# Mutating a nanobody against an Enterococcus faecalis mRNA interferase

Target, mRNA interferase: MKNNEVDPKRGEIYFIDFGTLGFEGSEQGGTRPGLILQNDLGNHFSDTTMVALISKSTRKNFPTQMLLDHKKYPFIKERSTIMLEQIRTISQTRLTGKLGSLLGDEMLEVEQKLKISFGMR

Starting nanobody: QVQLQESGGGLVQAGGSLRLSCAASGSVTSRNPMGWYRQAPGKQREFVAISHGDDTNYAGSVKGRFTISRDNAKNTVYLQMNSLEPEDTAVYYCNVNIGSREYWGQGTQVTVSA

A model of the two together, with the target as the first chain:
């Protein structure tokens, strides 16, 4: 039965407690921002959601990655990247607090990069 | 349920300092984003500072002058405001986000005279 303390919406950005989930080798878990990708019907009725990781930007510009403008998003103090090739299904209980939401036009860019990630036209 | 109570506002001359406090009732942890926003008359509410986990961030107009800090034992966030300028005059609001819920204080007035 779903806990109603959290009701994430597609396009929202949350602080997420990953612990050690979804990381291998020397990767360290912890709390990181992530973008909610799952459709809102799924978000409402499931106890899980799908997220893309947000990480500090690298120098490489991969076609599956989208820059976040830190001037638009106050929770970002340095240049960060949404990694649409790093998608995780997580329990919604890992969502510790909403940080913000992408604008609608930015979600269109996310959709295009997801198509690249999944080999869709 | 969370309620937020801001304090520490007032009248100060330019160049002075104030420390704002925001006490949260209920359960708040360092993992819940907390921050400060402000609204001057006739202007939109604007971001000032945020604390989440081990990270802090500031609006460019206050960086180097304002410092956000957090006392998790007291469920309290602070905003140390130094080198105040008349353009810092505004109502300052505290915010915390817990899961999908947004909680806001009632605001505290800061007035900086020339």
């Amino acid at each position: 039965m779903k806990n109603n303390e959290v009701d994430p919406k597609r396009g929202e950005i949350y602080f997420i407690d990953f612990g050690t989930l979804g990381f291998e080798g020397s990767e360290q878990g912890g709390t990181r921002p992530g973008l909610i990708l799952q459709n809102d019907l799924g978000n409402h009725f499931s106890d899980t959601t799908m997220v893309a990781l947000i990480s500090k930007s690298t120098r490489k510009n991969f076609p599956t990655q989208m820059l976040l403008d830190h001037k638009k998003y106050p929770f970002i103090k340095e240049r960060s990247t949404i990694m649409l090739e790093q998608i995780r299904t997580i329990s919604q209980t890992r969502l510790t607090g909403k940080l913000g939401s992408l604008l609608g036009d930015e979600m269109l860019e996310v959709e295009q990069k997801l198509k690249i990630s999944f080999g869709m036209r | 349920q969370v309620q937020l109570q801001e304090s520490g506002g007032g009248l100060v001359q330019a160049g002075g300092s104030l420390r704002l406090s925001c006490a949260a009732s209920g359960s708040v942890t360092s993992r819940n984003p907390m921050g400060w926003y402000r609204q001057a008359p006739g202007k939109q509410r604007e971001f000032v500072a945020i604390s989440h986990g081990d990270d802090t961030n500031y609006a460019g107009s206050v960086k180097g002058r304002f410092t956000i800090s957090r006392d998790n034992a007291k469920n309290t966030v602070y905003l140390q405001m130094n080198s105040l300028e008349p353009e810092d005059t505004a109502v300052y609001y505290c915010n915390v986000n817990i899961g999908s819920r947004e909680y806001w204080g009632q605001g505290t007035q800061v007035t900086v005279s020339a």

The site on the target comprised strand residues Y14, F15, D17, T31 and T96 to L99, together with loop residues N4, V6 to P8, P74 to K77 and L95. Both chains are numbered sequentially, without an antibody numbering scheme. All structures and binding outcomes here were computed, not measured.

Each variant was made from the best design so far, the current lead, and compared with it. Mutations always refer to the nanobody.

## N97->E and G99->L

Both positions lie in CDR3. The starting nanobody could not be placed reliably on the target, so neither had known contacts. In the computational screen, the pair was predicted to weaken binding. The variant's placement was also uncertain, leaving no structural explanation.

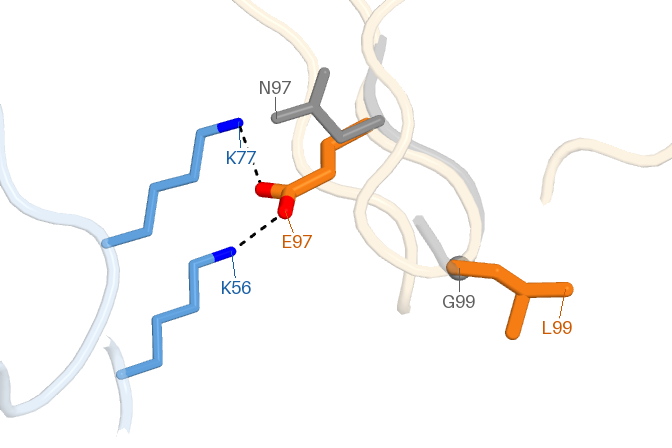
N97->E and G99->L near target K56 and K77, with the old binder laid onto the new pose; old side chains are gray, new ones orange and target residues blue. Throughout, dashed lines are the polar contacts of just the one model drawn; only those that persist from model to model count as bonds in the text.

## E102->N

This mutation removed a negative charge from CDR3, at a residue with no established partner. The variant showed a loss of predicted affinity. It too lacked a dependable pose, so the cause remained unknown.

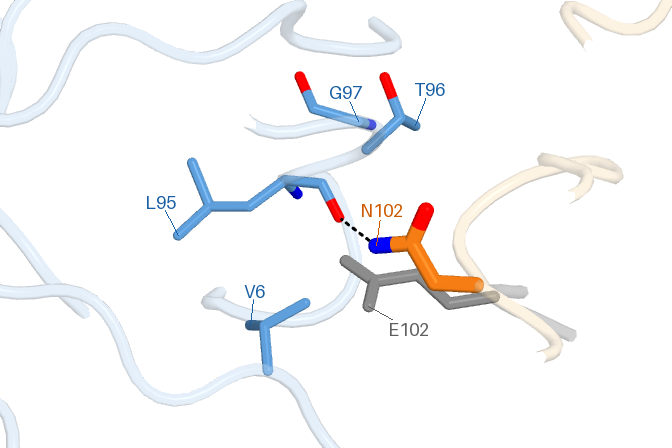
E102->N near target V6, L95, T96 and G97, with the old binder laid onto the new pose.

## I98->E

Hydrophobic I98 in CDR3, likewise without assignable contacts, became an acid. Predicted binding went down. No trustworthy complex emerged to show why, and the starting sequence remained the current lead.

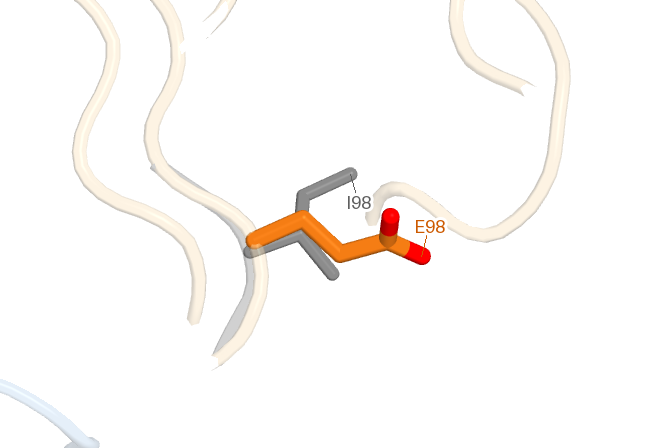
I98->E, with the old binder laid onto the new pose and no target residue close enough to draw.

## N97->P

CDR3 residue N97, still without a defined partner, was changed to proline. Swapped into the current lead, this mutation greatly boosted predicted binding and was carried forward.

The nanobody now took a well-defined position, with P97 resting against target G97. Proline restricts its own backbone, while glycine leaves room for a ring to approach closely. The mutation may therefore have both fitted the surface and held CDR3 in a suitable shape.

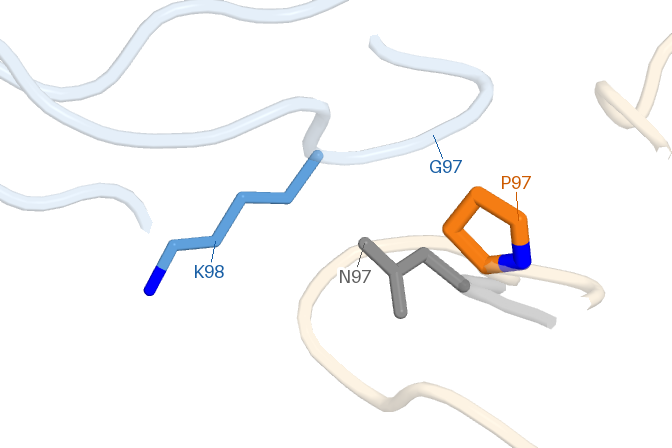
N97->P with target G97 and K98.

## S100->T

In CDR3, S100 lay against target D7 and hydrogen-bonded to its backbone and to target Y14. It also made a main-chain hydrogen bond with target E5. The screen predicted that threonine would weaken binding greatly.

The defined pose disappeared, and the mutation was dropped. Threonine retains the hydroxyl, but its extra methyl group may have been difficult to accommodate in this particular lead.

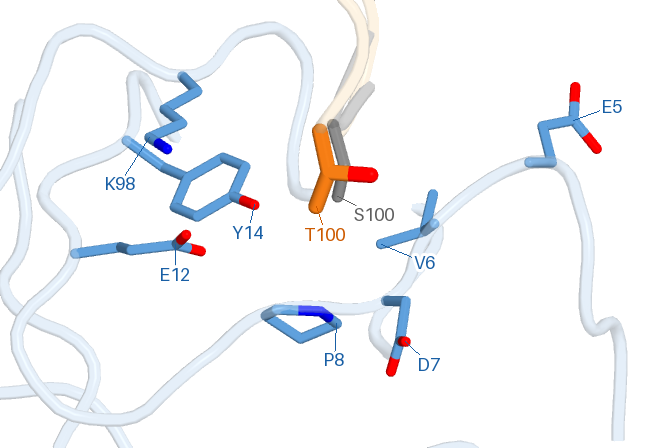
S100->T with target residues including E5, D7 and Y14.

## R31->S and D54->G

R31 in CDR1 formed a salt bridge with target D17, leaned on target T96 and hydrogen-bonded to the backbone of target T93. D54 in CDR2 had no consistent partner. The double variant suffered a large loss of predicted affinity.

It could no longer be placed with confidence. Serine cannot make the salt bridge, a plausible cause, but glycine might also have loosened CDR2, and the effects were not separated.

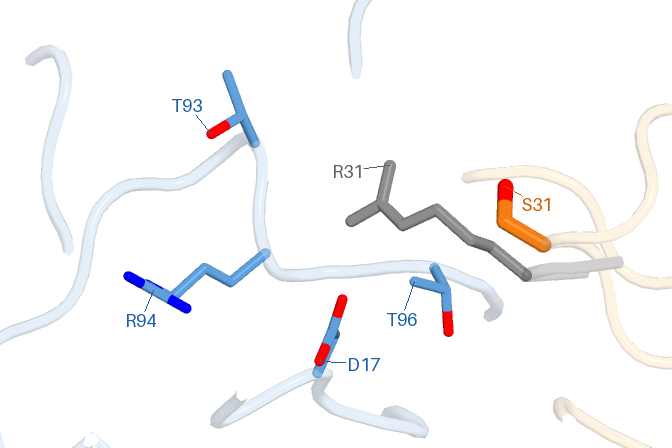
R31->S with target D17, T93, R94 and T96.

## I50->L and I98->D

I50 in CDR2 sat against target F15, while I98 in CDR3 only grazed target E5 and T96. With leucine and aspartate in their places, predicted binding fell sharply.

No reliable pose remained. Leucine's different branching may have fitted F15 poorly, or an acid near E5 may have been repelled. Neither mutation could be blamed individually.

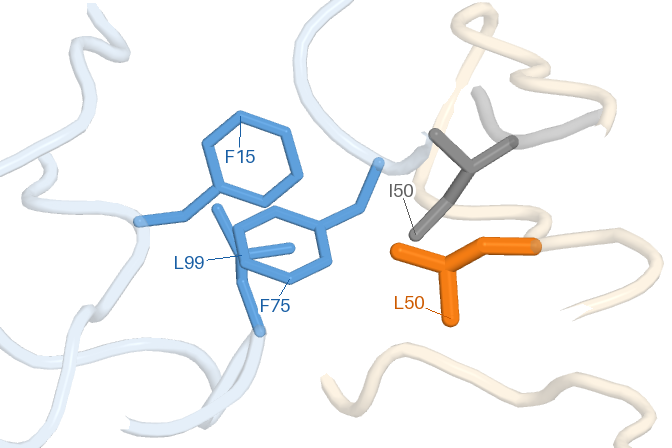
I50->L with target F15, F75 and L99.

## R31->K

Lysine replaced the CDR1 arginine that contacted target D17, T93 and T96. Swapped into the current lead, it left predicted binding about the same and was not retained.

K31 kept the salt bridge to D17 and exchanged the T93 hydrogen bond for one from its own backbone to T96. Elsewhere, nanobody S100 gained contact with target V6, and nanobody N57 stopped resting on target K77. The parity suggested that positive charge mattered more than arginine's particular shape.

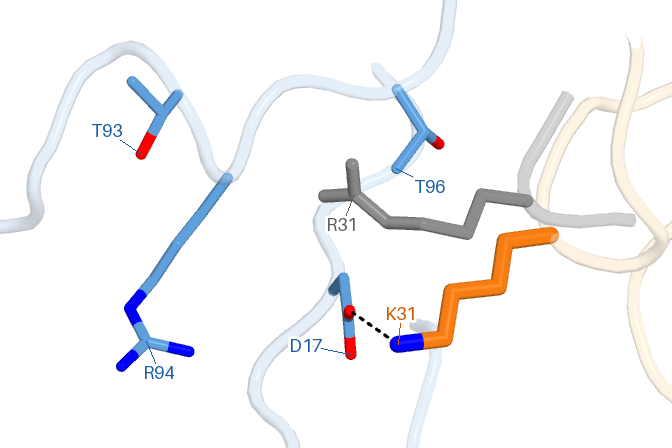
R31->K with target D17, T93, R94 and T96.

## T56->Q and S100->V

T56 in CDR2 merely brushed target K77, whereas S100 in CDR3 hydrogen-bonded with target E5, D7 and Y14. The screen predicted much weaker binding for the pair.

The variant had no settled pose. Valine lacks a hydroxyl and so cannot make serine's side-chain hydrogen bonds, making it the likelier cause, although it was not tested alone.

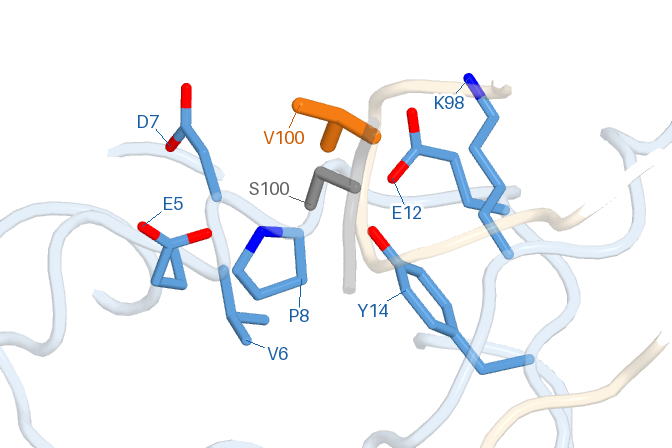
S100->V near target E5, D7 and Y14, with the variant laid onto the earlier design's pose.

## I50->W

The CDR2 isoleucine touching target F15 was enlarged to tryptophan. This variant gained predicted affinity and became the current lead.

W50 preserved the F15 contact and added a hydrogen bond to the backbone of target F75. Tryptophan probably suited this spot because it offers both a broad aromatic face and a ring NH that can donate a hydrogen bond.

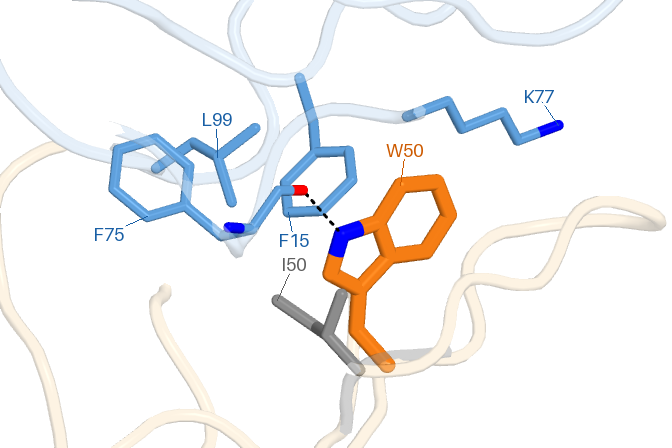
I50->W with target F15, F75, K77 and L99.

## P97->E

The CDR3 proline lying against target G97 was replaced with glutamate. Predicted binding dropped steeply, and proline stayed.

The pose became uncertain again. Like the original asparagine, glutamate is polar and more flexible than proline, which supported the inference that a compact, rigid ring helped organize this interface.

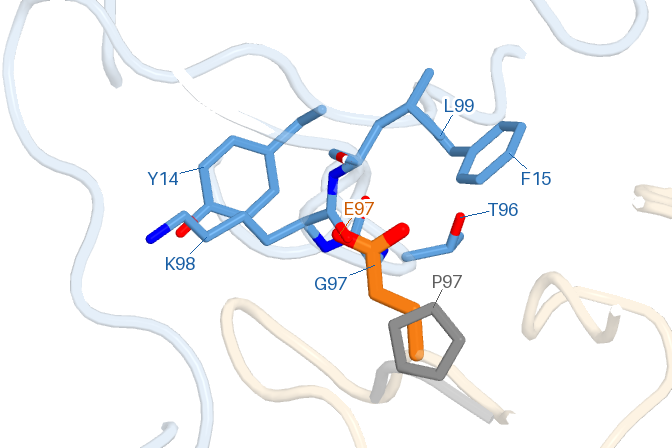
P97->E near target F15, G97 and K98, with the variant laid onto the earlier design's pose.

## G99->Y

G99 in CDR3 paired through main-chain hydrogen bonds with target T96 and K98. Introducing tyrosine into the current lead severely impaired predicted binding, and the variant was set aside.

Y99 nevertheless kept those bonds and touched target E5 and V6. Nanobody N32, W50 and T56 also gained contacts, with target T96, L99 and K77 respectively. However, nanobody P33 and H52 lost their contacts with T96, and R31 lost its bond to target T93. The bulky ring may have shifted the loops, but these exchanges did not clearly explain so large a predicted loss.

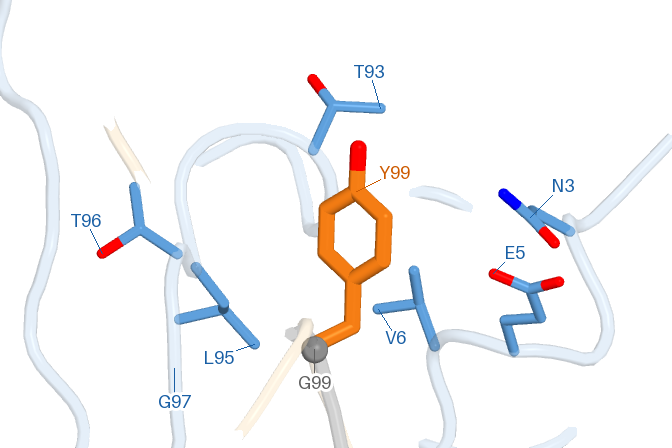
G99->Y with target residues including E5, V6 and T96.

## G99->M and S100->G

These CDR3 neighbors contacted different segments of the target: G99 bonded to T96 and K98, and S100 engaged E5, V6, D7 and Y14. The screen predicted that mutating both would weaken binding greatly.

No convincing pose was found. Methionine added bulk where there had been none, and glycine removed a hydroxyl while freeing the backbone. Either could have been responsible.

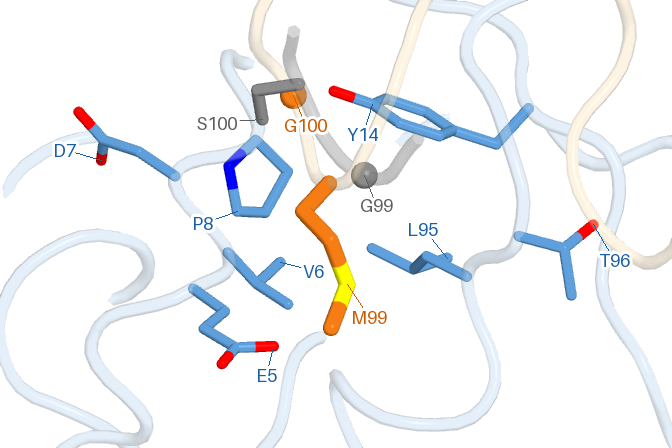
G99->M and S100->G with target residues including V6, D7, Y14 and T96.

## N57->Y

N57 in CDR2 hydrogen-bonded to the backbone of target F75 and lay alongside target K77. The tyrosine variant showed a large loss of predicted affinity.

Its position on the target was unresolved. A short amide can bond to a nearby backbone, whereas tyrosine carries its polar group at the far end of a ring, probably too large for this space.

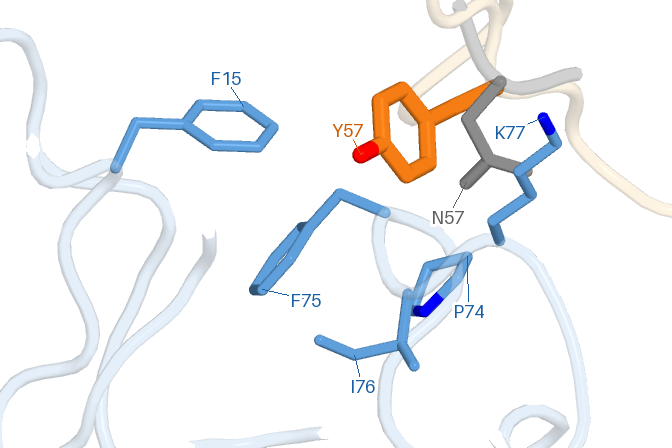
N57->Y with target residues including P74, F75 and K77.

## R31->K and S100->T

These mutations were now combined in the lead carrying W50. R31 in CDR1 had contacted target D17, T93 and T96, and S100 in CDR3 had contacted target E5, V6, D7 and Y14. Predicted binding went up, and both were carried forward.

K31 maintained the D17 salt bridge and bonded through its backbone to T96. T100 gave up serine's hydrogen bonds for one to the V6 backbone, and nestled against target V6, P8 and Y14. Nanobody N32, W50 and D55 gained contacts with target T96, L99 and K77 respectively. Meanwhile, nanobody P33 and H52 lost contact with T96, and G99 lost its bond to target K98.

Separately, and before W50 was present, K31 had been predicted to be neutral and T100 strongly harmful. A slightly different seating may have let threonine's methyl group find a nonpolar surface, but neither mutation could be credited alone.

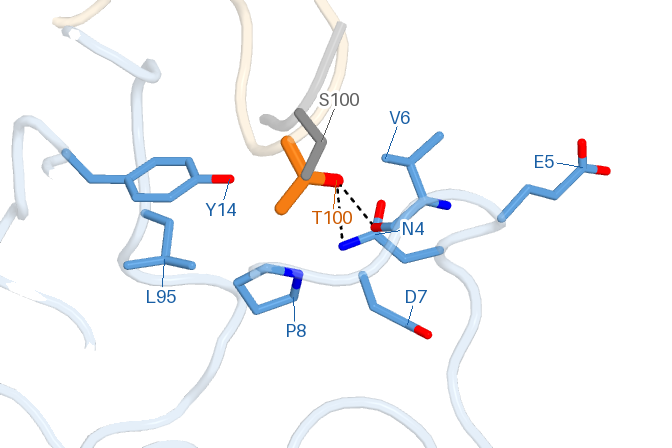
S100->T with target residues including V6, P8 and Y14.

## T56->Q

T56 in CDR2 now hydrogen-bonded through its backbone to target K77. Swapped into the current lead, glutamine did not appreciably alter predicted binding, so threonine was kept.

Q56 only skimmed K77, suggesting that the bond contributed little. This tolerance also pointed toward S100->V as the cause of the earlier paired loss, although the background had since changed.

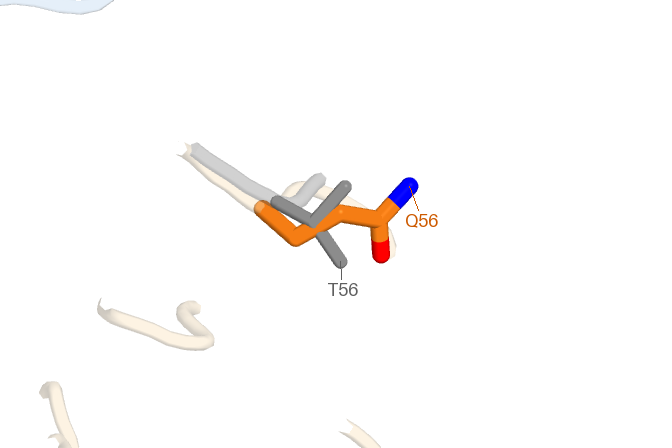
T56->Q, with no target residue close enough to draw.

## The resulting design

The best design carried R31->K, I50->W, N97->P and S100->T. It had a confidently modelled interface and was predicted to bind far better than the starting nanobody.

Final nanobody: QVQLQESGGGLVQAGGSLRLSCAASGSVTSKNPMGWYRQAPGKQREFVAWSHGDDTNYAGSVKGRFTISRDNAKNTVYLQMNSLEPEDTAVYYCNVPIGTREYWGQGTQVTVSA

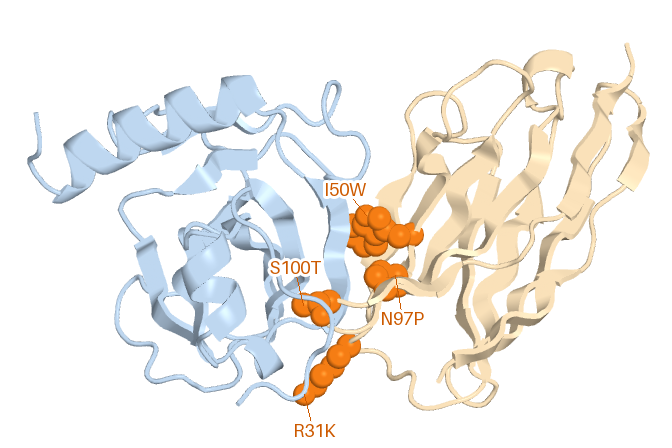
The final complex, with the target pale blue, the nanobody pale orange and side chains that differ from the start shown as orange spheres.

## What the predictions favor against this target

In CDR3, the predictions favored a rigid proline at position 97 against target G97 and K98, and a glycine at 99 bonding to the backbone of target T96. Position 100 suited a small hydroxyl-bearing residue beside target V6 and Y14, with the choice of serine or threonine depending on the rest of the nanobody.

In CDR1, they favored a positive charge at 31 facing target D17. In CDR2, they favored tryptophan at 50, reaching target F15, L99 and the F75 backbone, and a short amide at 57. Position 56 accepted either threonine or glutamine.

Further modelled support came from nanobody P33 and H52 against target F15, framework F47 against target P74 and F75, and salt bridges from nanobody D55 and E102 to target K77 and K98 respectively.

The predictions argued against bulky side chains at 57 and 99 and acids at 97 and 98. On the less certain evidence of paired mutations, they also disfavored removing the charge at 31 or the hydroxyl at 100.